# Designing a minibinder against an HTH merR-type domain-containing protein

The target is an HTH merR-type domain-containing protein from Eubacteriales.

Target sequence: MNREEIILRYQLSEDLLDAYLALGFQENNREDLELWMTLKQIGFDQNEMKTYMLLSKQAERTQGCRLKMLQKQRVKLLDEIHRGQACLDKVDYLKHMLQKERQLG

Starting binder sequence: SNEEGDRALARELVVAARAAKDDEELTLIAAQAFEEIRAGFLPELVEVIAQRGGLFGLENLMNIISLYDDKEAAERFKARVREIYDEKKAAQQ

Here is the predicted structure of the unmutated complex.
């Protein structure tokens, strides 16, 4: 898979692909590339992605660090879910009030 | 681990950090410290890594420091590393 195919398949920016390659990872390593994109999808910023990938080169020595990074991200994602639920409640309230207004009209 | 073990390993890692060849080695030393040493024993190690590292190494270091359970120590270390980071970044202009 060439550079252009990778960008299109994974919807990568040039900057993200360049960062991945600068760490010494290869375009033809599907497992590493999929990990890189998973880290982006779960919401790591580019620096966190770089740190995680670097640690993964020494997988057995860095398990605790990498687990803690994922735990921290899990907490962030749960907070966003709770915020989303609160927003849905507000949408439902406004829908209810609009539906009630239409019935009166 | 006990105080004597933490202190001894911290000294060993300071020696390793002074000999490290690049930001990758510095980052792995920081990760080992996270795994094995309580934060109270790390001020010298954090300083050595921060002084020797490039911008990439310091970004990695701050990410690892953010993982400590001792949040007050983590914030103090991060503030110091950020200060050094900003100095290094300004010097590259």
């Amino acid at each position: 898979m060439n550079r252009e195919e990778i960008i299109l398949r994974y919807q990568l920016s040039e900057d993200l692909l360049d960062a991945y390659l600068a760490l010494g990872f290869q375009e033809n390593n599907r497992e590493d590339l999929e990990l890189w994109m998973t880290l982006k999808q779960i919401g790591f910023d580019q620096n966190e992605m770089k740190t995680y990938m670097l640690l993964s080169k020494q997988a057995e020595r860095t398990q605790g660090c990498r687990l803690k990074m994922l735990q921290k991200q899990r907490v962030k994602l749960l907070d966003e879910i709770h915020r989303g639920q609160a927003c849905l409640d507000k949408v439902d309230y406004l829908k209810h009030m609009l539906q009630k207004e239409r019935q009166l009209g | 681990s006990n105080e004597e073990g933490d202190r001894a390993l911290a000294r060993e890692l300071v020696v390793a950090a002074r000999a490290a060849k690049d930001d990758e080695e510095l980052t792995l030393i920081a990760a080992q410290a996270f795994e094995e040493i309580r934060a109270g024993f790390l001020p010298e190690l954090v300083e050595v890594i921060a002084q020797r590292g490039g911008l990439f190494g310091l970004e990695n270091l701050m990410n690892i420091i953010s993982l400590y359970d001792d949040k007050e120590a983590a914030e103090r270390f991060k503030a110091r590393v950020r200060e050094i980071y900003d100095e290094k970044k300004a010097a590259q202009q």

All structures and outcomes described here are computed predictions, and none has been tested in the laboratory.

## Binder side chains around target C65

The first variant carries A31H+F34Y, and its predicted binding falls sharply relative to the working design, the best binder so far and at this point the starting sequence. Both positions lie on binder helix 2, where A31 rests against target C65 and F34 against target C65 and K68. The variant has no reliably modelled binding pose. Larger, more polar side chains may fit poorly around the cysteine, but the two mutations cannot be judged separately.

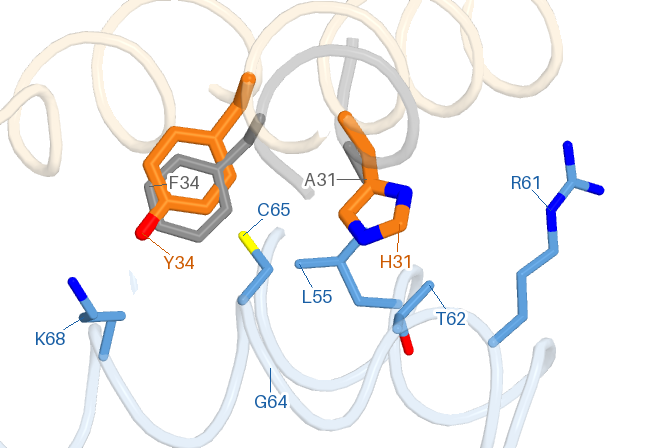
A31H+F34Y near target G64, C65 and K68, with old side chains in gray, new ones in orange and target residues in blue. Here and below, any dashes link polar atoms that lie close in one sampled model; the text goes by what most predictions agree on, which may be fewer bonds.

The F34L form is predicted to perform on a par with the working design. Leucine meets target C65 and K68 just as phenylalanine does, which suggests that a nonpolar side chain serves here without an aromatic ring. With no gain from the change, F34 stays.

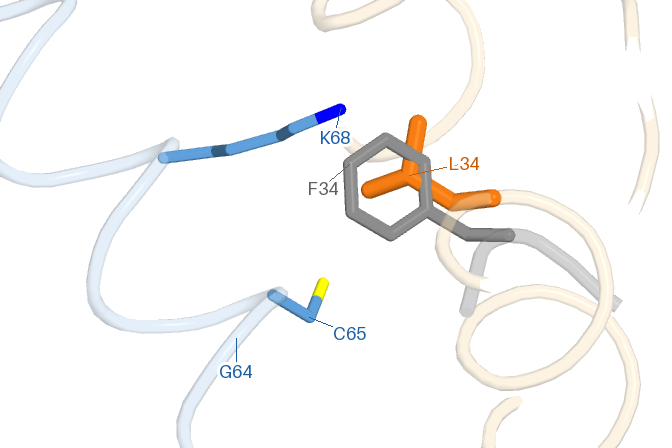
F34L beside target G64, C65 and K68.

If L28Q+L67T is introduced, the binder is expected to bind far more weakly. In the working design, L28 on helix 2 touches target Q58, and L67 on helix 4 lies against target K68 and M69. With both leucines replaced by polar residues, no dependable pose emerges. Lost hydrophobic packing is a plausible cause, though either mutation or both could be responsible.

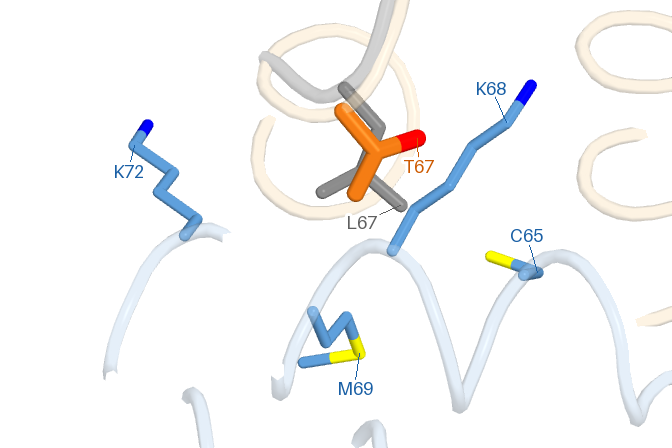
L67T with target C65, K68, M69 and K72.

After E35D, the predicted affinity is lower. Binder E35, on helix 2, lies against target G64 and forms hydrogen bonds to the backbone of G64 and C65. Aspartate keeps the charge but is one methylene shorter, and it trades those contacts for a salt bridge with target K68. Helix 4 also loses packing against target N47, E48 and T51. The new ion pair apparently does not repay what the longer side chain provides.

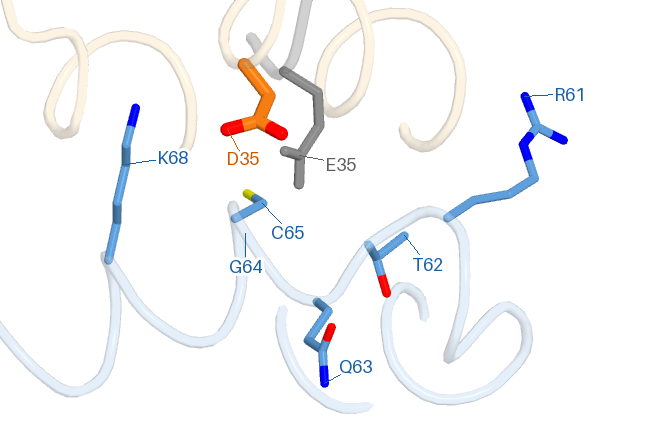
E35D beside target G64, C65 and K68.

Relative to the working design, F34R is predicted to bind worse. Arginine still covers target C65 and K68, and binder E35 gains contact with C65, but a positive charge now sits close to that of K68. Since leucine is tolerated at this position, repulsion is a likelier explanation than loss of the ring.

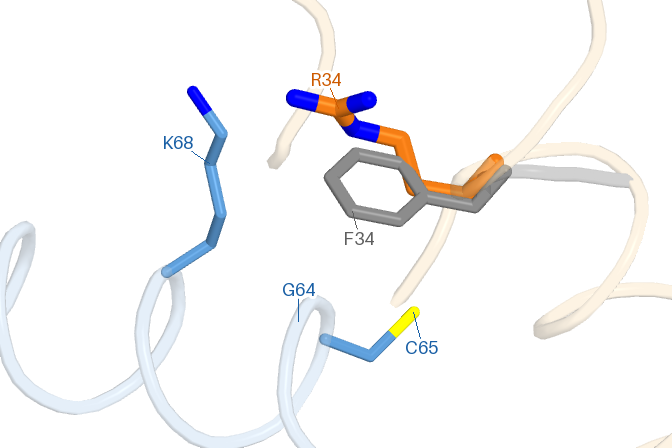
F34R with target G64, C65 and K68.

One would expect the E35K variant to bind much more weakly than the working design. It cannot be placed on the target with confidence. Lysine cannot accept hydrogen bonds from the backbone at target G64 and C65 as glutamate can, and it would bring positive charge toward target R61 and K68, which may be the greater obstacle.

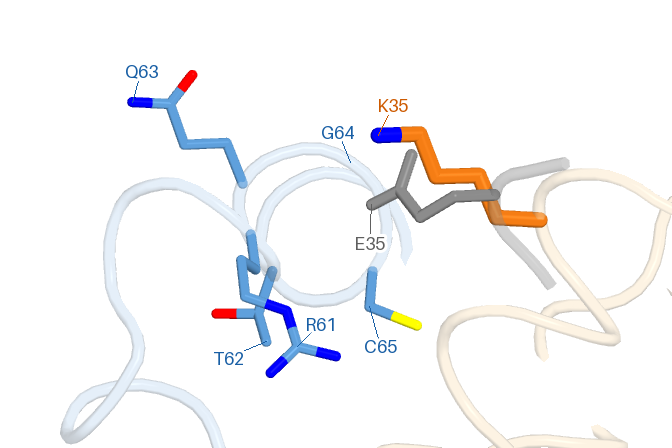
E35K laid onto the earlier design's pose, beside target R61 through C65.

With E35R, predicted binding moves steeply downward. Again no trustworthy pose replaces the one in which glutamate meets target G64 and C65. Arginine and lysine differ in shape yet give the same result, pointing to their shared positive charge as the likely problem. The starting sequence remains the working design.

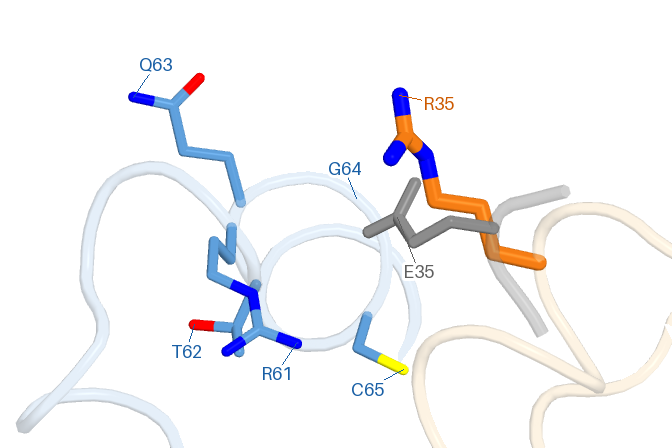
E35R laid onto the earlier design's pose, beside target R61 through C65.

## The patch around target L54

The E24R form is predicted to perform worse than the working design. Binder E24, on helix 2, rests on target L54 and forms a salt bridge with target K57. Arginine preserves the L54 contact but cannot pair with a lysine, and binder E59 also loses touch with target N47. The missing salt bridge is the most direct explanation, so E24 stays.

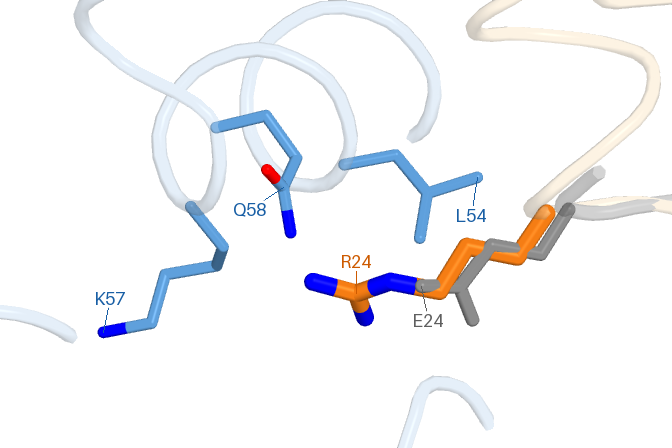
E24R near target L54, K57 and Q58.

If L28F is made, the binder is expected to bind the target better. Leucine at this helix 2 position reaches only target Q58, whereas phenylalanine contacts L54 and L55 as well. The broader ring probably helps by covering nonpolar surface that the smaller side chain leaves unused. L28F enters the working design.

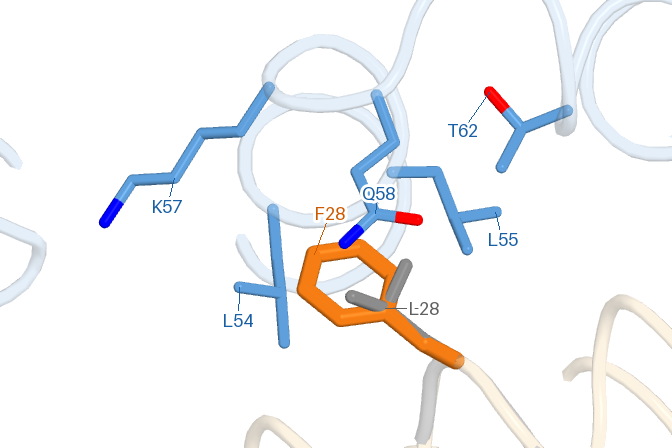
L28F with target L54, L55 and Q58.

## Polar side chains on helices 2 and 4

After E35N, the modelled affinity is much lower. The binder adopts a different pose, in which N35 merely grazes target N47 and E48, away from the glutamate's partners G64 and C65. Asparagine is as short as aspartate and lacks its ability to form a salt bridge with target K68, which may leave too little to hold this part of helix 2 in place.

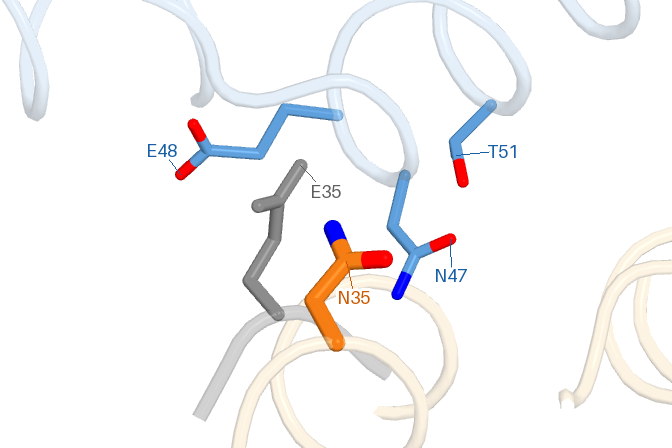
E35N with target N47, E48 and T51, the old binder laid onto the new pose.

Relative to the working design, N63G is predicted to bind far worse. Binder N63, on helix 4, forms hydrogen bonds to target T51 and the backbone of N47, while fitting against E48 and T51. Glycine keeps no lasting contact with the target, and binder L67 loses a contact with target C65. The mutation appears to remove a polar anchor, and the flexibility of glycine may also weaken the helix.

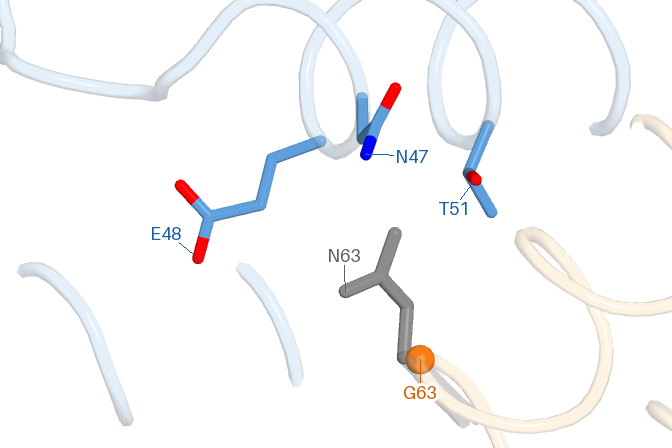
N63G beside target N47, E48 and T51.

One would expect the E59N variant to bind more tightly than the working design. Both side chains at this helix 4 position rest against target N47, so the contacts do not explain the gain. Removing a negative charge in the neighborhood of target E48 is one possibility. E59N is carried forward with L28F.

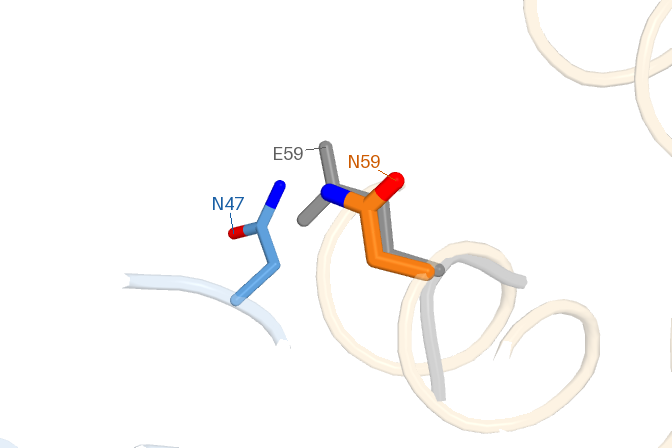
E59N beside target N47.

For N2S+Q32D, the predicted change in binding is upward. Binder position 2 lies in a loop and makes no persistent target contact in either form. On helix 2, the hydrogen bond from Q32 to target R61 becomes a salt bridge from D32. In addition, binder F28 reaches target R61, A31 settles against target C65, and the backbone of S66 forms a hydrogen bond to target K72. Charge pairing offers a reasonable explanation, although neither mutation is tested alone. Both join the working design.

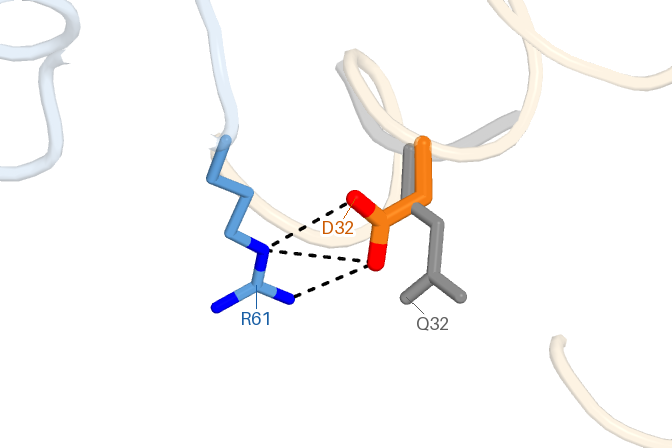
Q32D with target R61.

## Helix 2 along target R61 to K68

The D32E+E35M form is predicted to perform worse than the updated working design. Binder E32 maintains the salt bridge with target R61. M35 gives up the backbone hydrogen bonds and instead lies across target G64, C65 and K68. Binder F34 loses its contacts with C65 and K68, and at target K72 the S66 hydrogen bond gives way to packing by binder L67. This variant alone cannot show which mutation carries the cost.

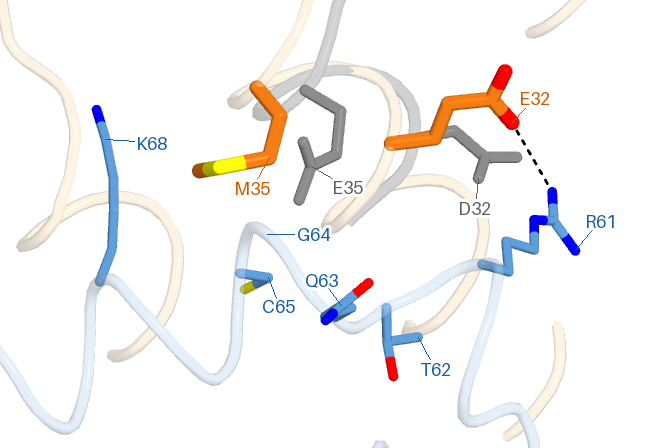
D32E+E35M near target R61, G64, C65 and K68.

If E35M is made alone, the binder is expected to bind about equally well. Methionine contacts target C65 and K68, with the same losses at binder F34 and S66 and the same gain at L67. The hydrogen bonds of E35 therefore seem replaceable by packing from a long, uncharged side chain. The comparison also implicates D32E in the preceding decline, at least alongside M35, even though its salt bridge survives. The working design keeps D32 and E35.

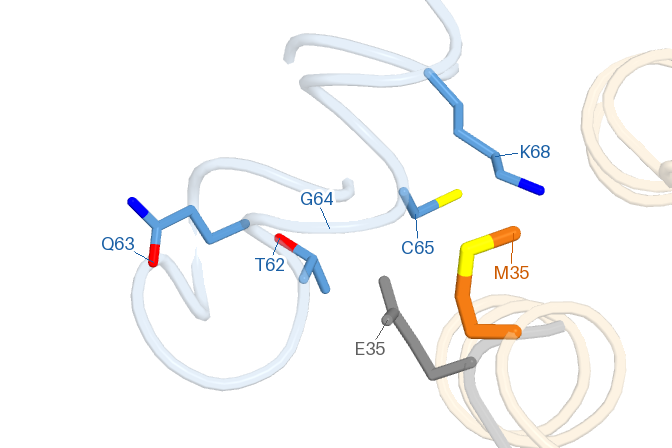
E35M beside target G64, C65 and K68.

## Helix 4 from target T51 to K72

After N60G, the computed affinity is far lower. Binder N60 fits against target T51 and forms a hydrogen bond to it, whereas glycine hardly reaches that residue. The hydrogen bond between binder S66 and target K72 disappears too. As at position 63, the loss may reflect both a missing interaction with T51 and a less stable helix.

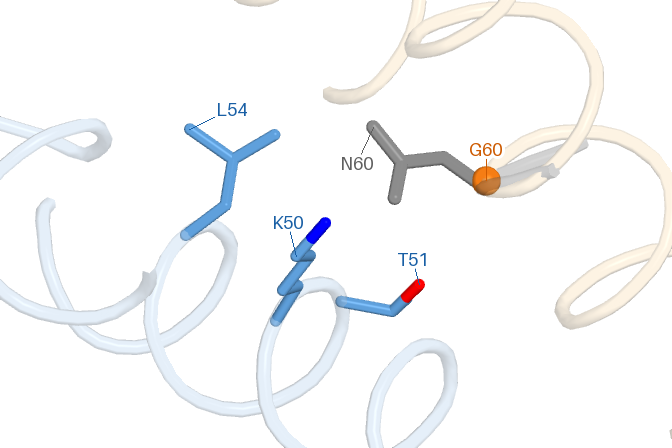
N60G near target K50, T51 and L54.

Relative to the working design, G53A+L67V is expected to bind about the same. Binder position 53, in a loop, has no lasting target contact as either residue. Valine at 67 keeps target K68 and M69, gives up C65 and gains K72. On helix 2, D32 adds packing against target R61 and E35 gains a salt bridge with target K68, while A31 and F34 lose their contacts. These exchanges seem to balance, and neither mutation is retained.

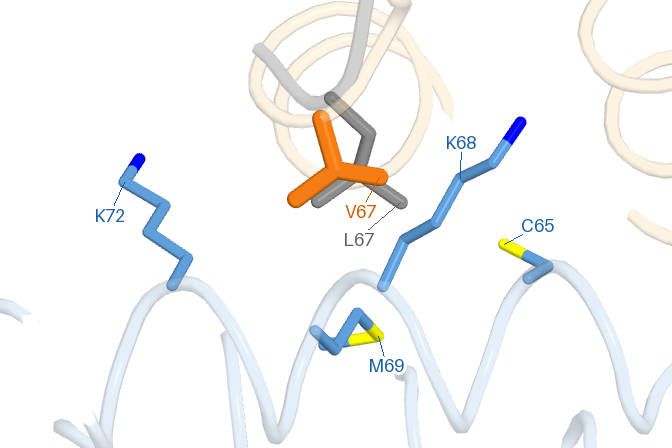
L67V with target C65, K68, M69 and K72.

## The assembled interface

The best design overall carries N2S+L28F+Q32D+E59N. It has a confidently modelled interface and is predicted to bind far better than the starting sequence.

Final binder sequence: SSEEGDRALARELVVAARAAKDDEELTFIAADAFEEIRAGFLPELVEVIAQRGGLFGLNNLMNIISLYDDKEAAERFKARVREIYDEKKAAQQ

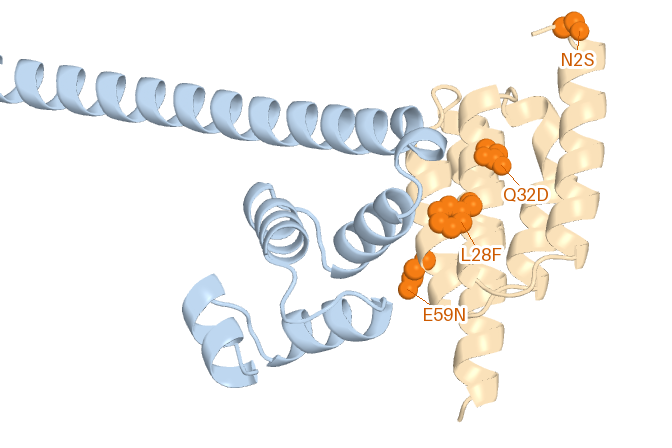
The final complex, with the target in pale blue, the binder in pale orange and the side chains that differ from the start as orange spheres.

On binder helix 2, the predictions favor nonpolar packing combined with acidic partners for the target's basic residues. Position 28 does better with phenylalanine than leucine, and in the final model its ring spans target L54, L55, Q58, R61 and T62. E24 pairs with target K57, and D32 with target R61. Position 34 accepts phenylalanine or leucine against target C65 and K68. Position 35 appears to need reach without positive charge: glutamate and methionine both serve, while the shorter aspartate and asparagine fare worse.

On helix 4, the predictions favor asparagines at 60 and 63, both hydrogen bonded to target T51, and asparagine over glutamate at 59, beside target N47. Position 67 suits a nonpolar residue against target K68 and M69, with valine tolerated in the one pairing tried. Binder T27 and F56 on target L54, I64 on target C65 and the salt bridge from D69 to target K68 also contribute contacts, though their preferences are untested.

The clearest things to avoid, according to these predictions, are positive charges at binder positions 24, 34 and 35 and glycine at 60 or 63. The more polar pairs A31H+F34Y and L28Q+L67T are also strongly disfavored, although the share of each mutation remains unknown.